User: The target is a reverse transcriptase family protein from Enterobacterales.

Target sequence: MTIVPSHLYYLGGIKAKRIPAVLSATMAKAAKFLINDVVYIHNLQHLVKLSSVDKVYLDDIILRRKNEYEHYTVEKKSGGSRFISAPKEDLKQLQRWINYYILRNLKPHPCCYSYHKNSSIYSCAMVHCSSQWLVKLDVENFFDMTSERSVYEQFILIGYSPIVSFALARICTYQPTFLTKNHSKWVLYKRKNRELAYSRDNIKYIGRLPQGAPTSPMLSNMVFFELDKIIFKLVQSHGGLYTRYADDLFISFPKKDMNRSDISKIIGRVVDYLRKKGYSLNKTKIKVSPPGAKKIVLGLNVDKHIPHLSKEFKKSIDSHLYALSEFGPVAHARFRGFNSVYGMLEHIKGKIFFAKTISHDYGLKCIQEFYAALEKHGFN

Starting minibinder: MFEFLKQFEPDERLYLSFLMRELEDNGYEFRSDEDVRDFYEALKDFGMKEIGSTDVDQDEFIEKFLSR

Predicted starting complex, target first:
């Protein structure tokens, strides 16, 4: 990260006849950001200078004069739709800048195992190994229910000024389209004389985190921090363990002497905490696994002391390897509906290397079979 | 809401209100529509060509406005 040295800022401010005490206070603020490994942004001109974004472009984004997202749906094989809001290239690069210089070094709650550099499916699952009770909860529409106001508040907590925090929140959120209803009912400030921003008078539609932008994953973690803290304390007070991976919440208890009524009460309190922050659970996806039932966390079996690959995951890999060996990559890609043979091979390879991180011997066998199938059909 | 702000589009009002908030954080008090008009005219005199423009150095404006 390249930042103008503080002495050059001070000398430049003196040259412009700024008050020395104000300049010194600003340099002290900047030093605190640097210590926390987060770029200091003094004002919008400074943001333009640091990010090299076109200033007219930035103005248009923060005032919602341009829609720089491609909104579309992707159909799933399972019969659902995934709504994507993908940033166009100029906006994506600005969001990547924010992700690199602000977001990537932030620290979510310790129970969070996704979207940060220390993320691990294995470590998340490890927490719940040998549990007697396992509860899986799924937050409905996780990004879409994370409002521009909540994002703004995270930038305020980092220490940015209101105008910089507003700009950053606007860069990182999309405005709902004409096809959506008035979203002002989702999250609004209480209006007071001193709270001029985010009132109903000043905003028609509140922005939401886009599914498809580089900034949305970590911002969701930071908005969820206080919920993670409250849920963690609740679960711990009952002798349990809590982790979160993206929109999946996992709660486990090592003791057999809990019953389904105890579990239901804890879930009810989690629902209440979520509702206070504007989130809902997908009630059809709540899963409670009692003593004796098979326990799965993020596709890994956690019944024993360490996580293991599930039978289903192994079968998926074995099926790919069989088809590659028997029919070849071209035929298999066509049969499974992959857009490209190369993309399919990278997909399968990714599964195999993940499997190796969980079960070394199985992963090595799969690697050997993968490359043998490629050699058999003339692929490198 | 200040009556003077009603002439602007909602997102423009939002931008202006954040800048007004920064003035209040520095000790200024908006008591009437005349104060808001004075702020807006001063912002234009300082060089704002259209609402939301980054051509205006917010810190420089704030210092100059508060020292009037």
């Amino acid at each position: 990260m390249t930042i103008v040295p503080s002495h050059l800022y001070y000398l430049g401010g003196i040259k412009a006849k700024r008050i020395p005490a104000v300049l010194s206070a600003t340099m002290a603020k900047a030093a605190k950001f640097l210590i926390n490994d987060v770029v200091y942004i003094h004002n919008l001109q400074h943001l333009v200078k640091l990010s090299s974004v076109d200033k007219v472009y930035l103005d248009d984004i923060i005032l919602r004069r341009k829609n720089e997202y491609e909104h579309y749906t992707v159909e799933k094989k399972s019969g659902g739709s995934r709504f994507i809001s993908a940033p166009k290239e100029d906006l994506k690069q600005l969001q990547r800048w924010i992700n690199y210089y602000i977001l990537r070094n932030l620290k979510p709650h310790p129970c969070c195992y996704s979207y940060h550099k220390n993320s691990s499916i294995y470590s998340c699952a490890m927490v719940h190994c040998s549990s007697q009770w396992l509860v899986k909860l799924d937050v409905e529409n996780f990004f879409d229910m994370t409002s521009e106001r909540s994002v703004y508040e995270q930038f305020i907590l980092i220490g940015y000024s209101p105008i910089v925090s507003f700009a950053l929140a606007r860069i990182c959120t999309y405005q709902p389209t004409f096809l959506t209803k008035n979203h002002s009912k989702w999250v609004l400030y209480k209006r007071k004389n001193r709270e001029l921003a985010y009132s109903r008078d000043n905003i028609k539609y509140i922005g939401r985190l886009p599914q498809g932008a580089p900034t949305s994953p970590m911002l969701s973690n930071m908005v969820f921090f206080e919920l993670d803290k409250i849920i963690f304390k609740l679960v711990q007070s009952h002798g349990g363990l809590y982790t979160r991976y993206a929109d999946d919440l996992f709660i486990s208890f090592p003791k057999k002497d809990m019953n389904r009524s105890d579990i239901s009460k804890i879930i009810g309190r989690v629902v209440d905490y979520l509702r206070k922050k504007g989130y809902s659970l997908n009630k059809t996806k709540i899963k409670v696994s009692p003593p004796g039932a098979k326990k799965i966390v993020l596709g890994l079996n956690v019944d024993k002391h360490i996580p293991h690959l599930s039978k289903e995951f192994k079968k998926s890999i074995d099926s790919h390897l069989y088809a590659l060996s028997e029919f070849g990559p071209v035929a298999h890609a066509r049969f499974r509906g992959f857009n490209s043979v190369y993309g399919m091979l990278e997909h399968i390879k990714g599964k195999i290397f993940f499997a190796k991180t969980i079960s070394h011997d199985y992963g090595l066998k799969c690697i050997q079979e993968f490359y043998a199938a490629l050699e058999k059909h003339g692929f490198n | 809401m200040f009556e003077f702000l009603k002439q602007f589009e909602p997102d423009e009002r939002l931008y202006l209100s954040f800048l007004m908030r920064e003035l209040e954080d520095n000790g200024y008090e908006f008591r009437s529509d005349e104060d808001v008009r004075d702020f807006y005219e001063a912002l234009k005199d300082f060089g704002m060509k259209e609402i939301g423009s980054t051509d205006v150095d917010q810190d420089e404006f704030i210092e100059k406005f508060l020292s009037r």

All structures and binding outcomes here are computed, not measured.

The first trial changes the binder's S to E at position 17 and T to D at position 54. S17, in helix 2, grazes target L196, A197 and N202, while loop residue T54 rests against target L44 and D59. What happens?

Expert: The modelled interface deteriorates sharply, leaving no reliable placement for the binder. An acid beside target D59 may be repelled, but either mutation could be responsible. The starting design remains the parent, the design to beat.

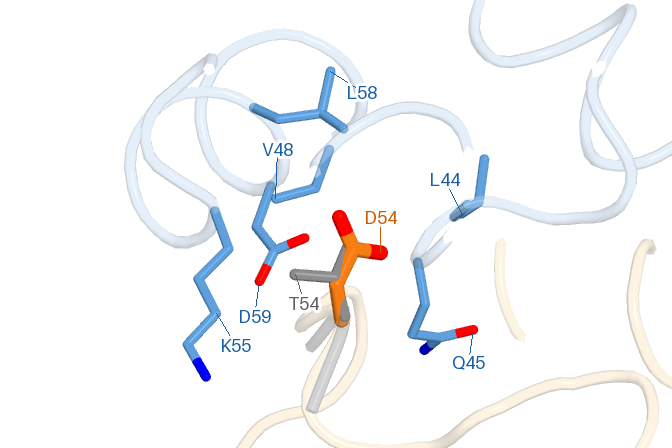
T to D at position 54, overlaid on the parent's pose near target L44 and D59, with the old side chain gray, the new one orange and target residues blue. In every panel, a dashed line is a polar contact in that particular model; a bond that most other predictions lack is treated as absent in the text.

User: What about M to V at position 20, a helix 2 site with no consistent target contact?

Expert: Predicted binding is essentially unchanged, so the parent stays. V20 meets target L196, apparently too small a gain to matter.

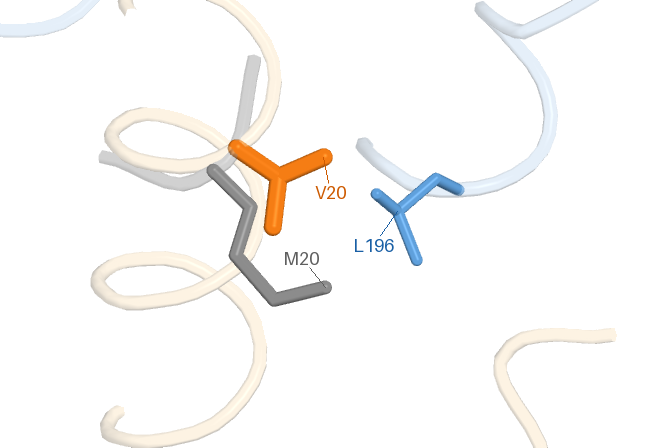
M to V at position 20, with target L196.

User: In helix 4, binder E63 brushes target R18, I19 and V22. How does E to D at position 63 fare?

Expert: The modelled interface holds level, and the mutation is dropped. D63 forms a salt bridge with target R18, but binder F18 loses contact with target Y198, perhaps offsetting it.

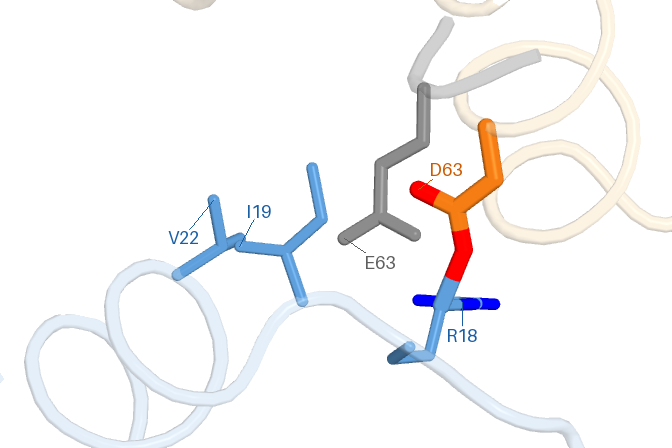
E to D at position 63, with target R18, I19 and V22.

User: Next come S to K at position 17 and E to K at position 22. S17 skims the target around A197; E22, also in helix 2, hydrogen-bonds to target S161 and the I163 backbone.

Expert: The pair is predicted to impair binding severely and is discarded. No dependable pose emerges. Lysine cannot accept hydrogen bonds as glutamate does, a plausible cause, though K17 may contribute.

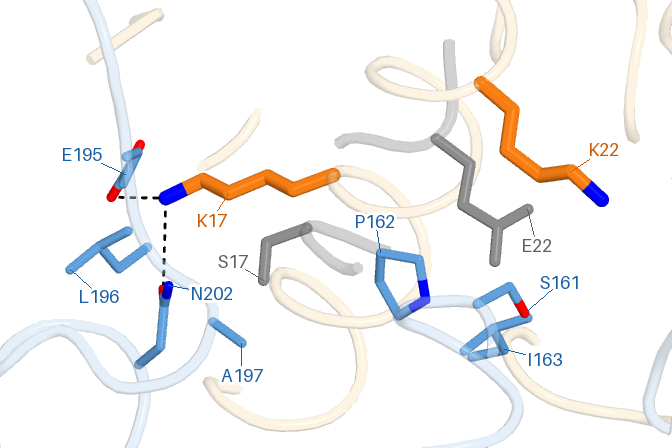
S to K at position 17 and E to K at position 22, with target S161, I163 and A197.

User: Suppose M to V at position 20 joins I to E at position 51. M20 has no steady partner, and loop residue I51 makes a backbone hydrogen bond to target R65.

Expert: The modelled interface deteriorates, so the parent stands. The binder's position becomes uncertain. Since V20 alone is neutral, E51 is the likelier culprit, although a backbone contact does not explain why the side chain matters.

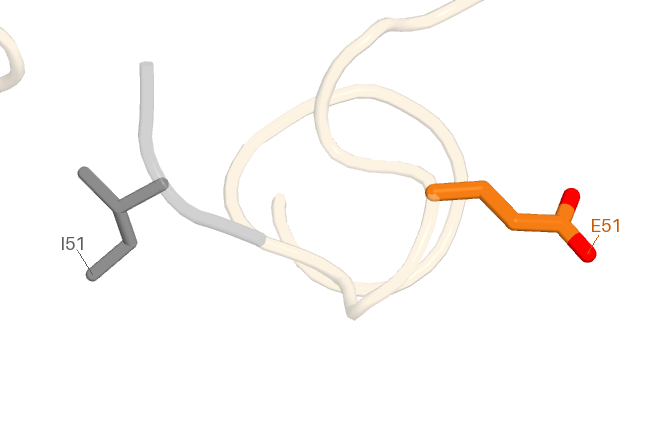
I to E at position 51, overlaid on the parent's pose, with no target residue near enough to show.

User: And F to W at position 18 with R to Y at position 21? Both lie in helix 2, F18 nestled among target Y152, P162, I163, F166, A197 and Y198, and R21 against P162.

Expert: A large deterioration of the modelled interface rules them out. The complex has no trustworthy arrangement. Tryptophan may overfill the hydrophobic pocket, but its effect cannot be separated from that of Y21.

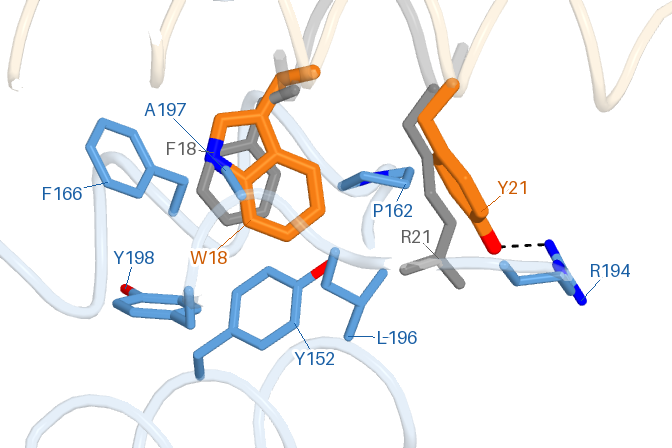
F to W at position 18 and R to Y at position 21, with target Y152, P162, F166 and Y198.

User: Another trial pairs S to E at position 17, on the fringe of target L196 and A197, with R to D at position 21, which touches P162.

Expert: These are predicted to impair binding and are not kept. Again the pose is unresolved. The largely nonpolar patch may disfavor charges, though neither mutation is tested alone.

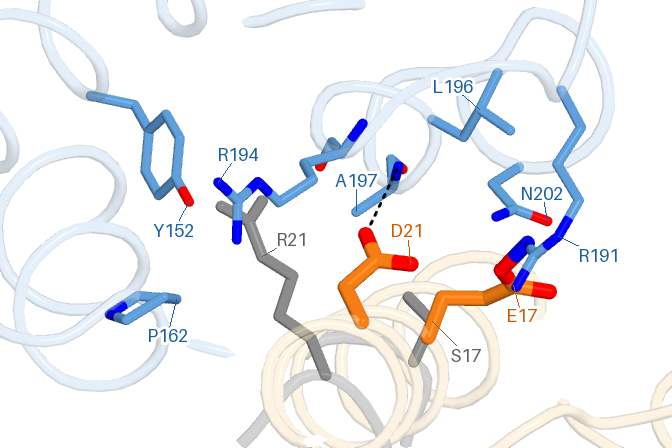
S to E at position 17 and R to D at position 21, with target P162, L196 and A197.

User: How about Y to F at position 15 and R to I at position 21? Y15, in helix 2, lies against target L63 and I163, and R21 against P162.

Expert: The modelled interface improves, and this becomes the parent. F15 adds target L44 to those contacts, while I21 keeps P162 and reaches R191, L196 and A197. Shedding a hydroxyl and a charge probably suits these greasy surfaces, though the credit cannot be divided.

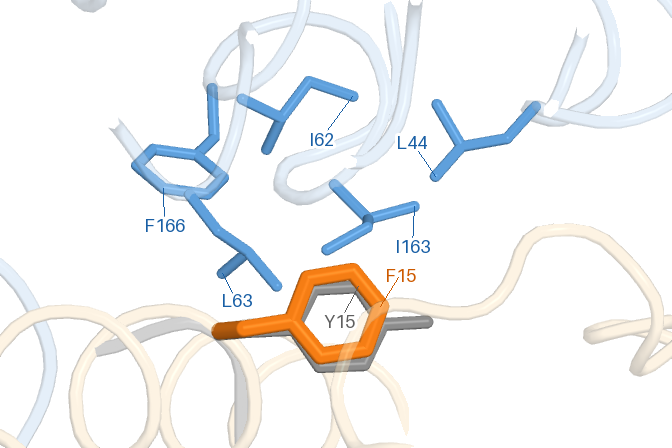
Y to F at position 15, with target L44, L63, I163 and F166.

User: Binder loop residue E50 has a salt bridge with target R65. What does E to K at position 50 do?

Expert: It is predicted to improve binding and is carried forward. K50 lies against R65 despite their like charges, and binder T54 gains a hydrogen bond to target D59. The contacts offer no clear explanation for why losing the bridge helps.

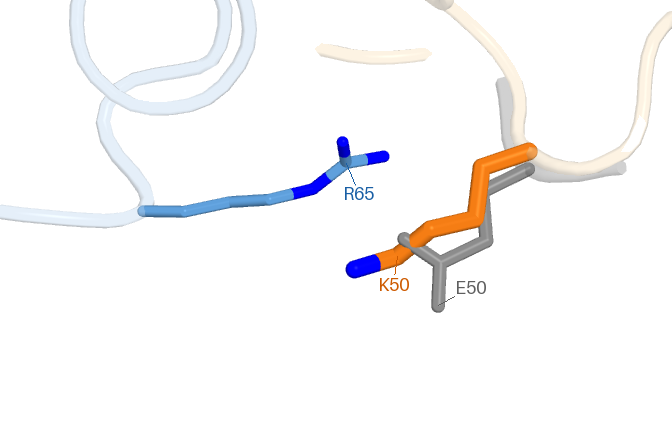
E to K at position 50, with target R65.

User: Now take D to E at position 11 and R to K at position 13, both in helix 2. D11 touches target L63 and R64 and forms a salt bridge with R170; R13 hydrogen-bonds to the target's D201 backbone.

Expert: The modelled interface deteriorates greatly, and both are dropped. The new residues preserve those contacts, but binder E12 loses its salt bridge to target R65, and binder F15 and M20 lose target F166 and L196. Altered side-chain lengths may nudge the helix out of place.

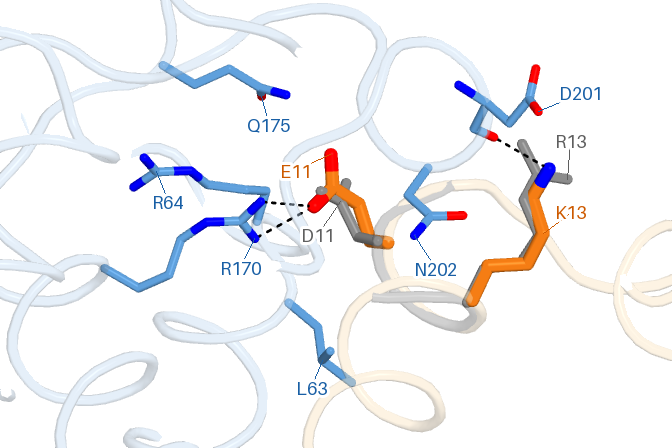
D to E at position 11 and R to K at position 13, with target R170 and D201.

User: What follows from D to N at position 11 with E to W at position 60? D11 pairs with target R170, and E60, in helix 4, only grazes target R18.

Expert: Together they are predicted to improve binding, giving a new parent. N11 hydrogen-bonds to target R170 and the L63 backbone, and W60 lies against target A16 and R18. An amide can donate as well as accept hydrogen bonds, and an indole offers arginine a broad face; either may drive the gain.

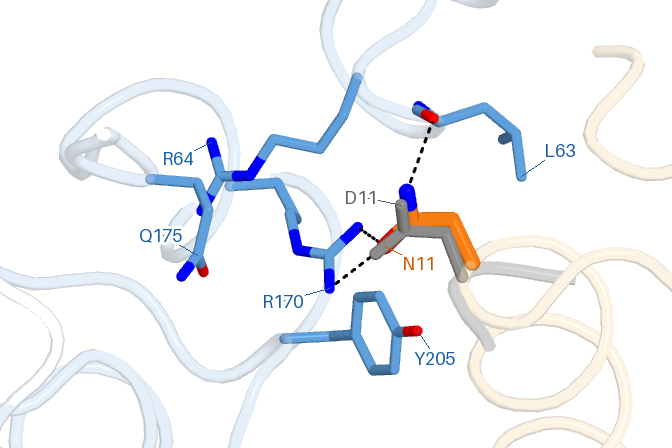
D to N at position 11, with target L63, R64 and R170.

User: Consider L to V at position 14 and V to Q at position 56. L14, in helix 2, contacts target F166, A197, Y198 and N202; loop residue V56 just brushes Q45.

Expert: The parent stays, as the modelled interface deteriorates badly. The binder shifts, with V14 meeting target F166 and I206 and Q56 skimming N43. Short, branched valine probably fills the site poorly, though Q56 may share the blame.

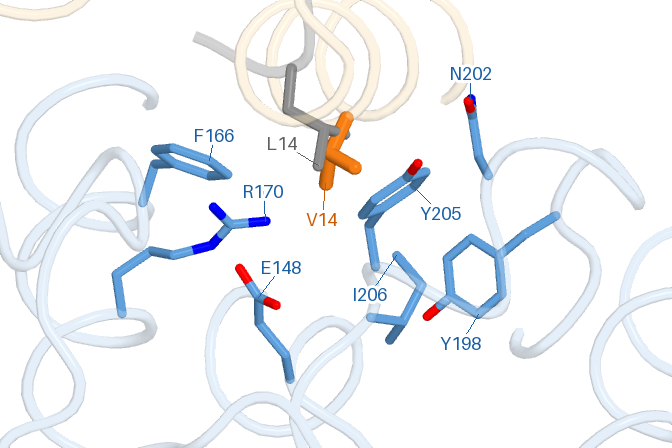
L to V at position 14, with target F166, Y198, N202 and I206.

User: And F to M at position 15, where the ring touches target L44, L63, I163 and F166?

Expert: This mutation is predicted to impair binding and is set aside. M15 retains I163 and F166 but loses L44 and L63, suggesting that a flexible chain spans this patch less well than a ring.

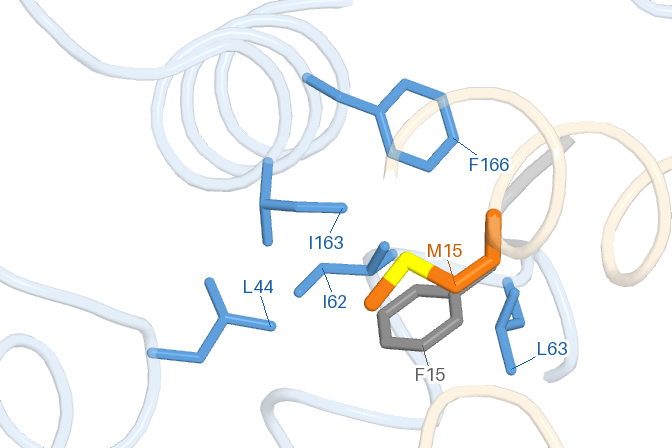
F to M at position 15, with target L44, L63, I163 and F166.

User: Which design comes out best, and what does this target want?

Expert: The best carries N11, F15, I21, K50 and W60, and its modelled interface improves greatly over the start.

Final sequence: MFEFLKQFEPNERLFLSFLMIELEDNGYEFRSDEDVRDFYEALKDFGMKKIGSTDVDQDWFIEKFLSR

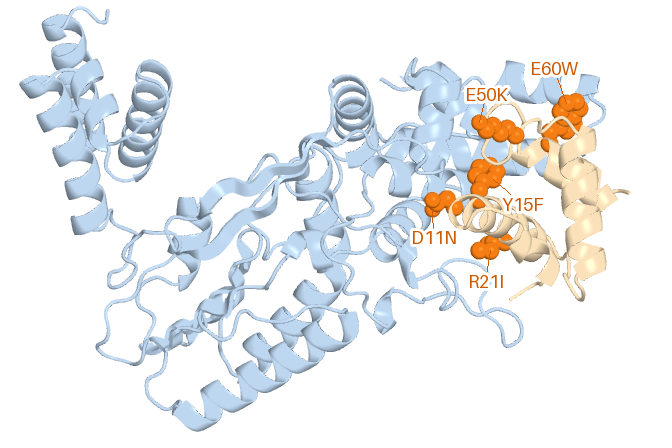
The final complex, with the target pale blue, the binder pale orange and the mutated side chains as orange spheres.

The predictions favor a hydrophobic face on binder helix 2: L14 and F18 against target F166 and Y198, F15 spanning target L44 to F166, and I21 beside target P162 and L196. Around it, they favor hydrogen-bonding side chains, with binder N11 at target R170, E22 at S161 and T54 at D59. Binder W60 and acidic neighbors cover target R18, and lysine is preferred to glutamate at binder position 50, for unclear reasons.

They disfavor methionine at binder position 15. On weaker evidence from paired mutations, they also disfavor charges at 17, acids at 21, 51 or 54, lysine at 22, resizing L14 or F18, and the seemingly mild combination of E11 and K13.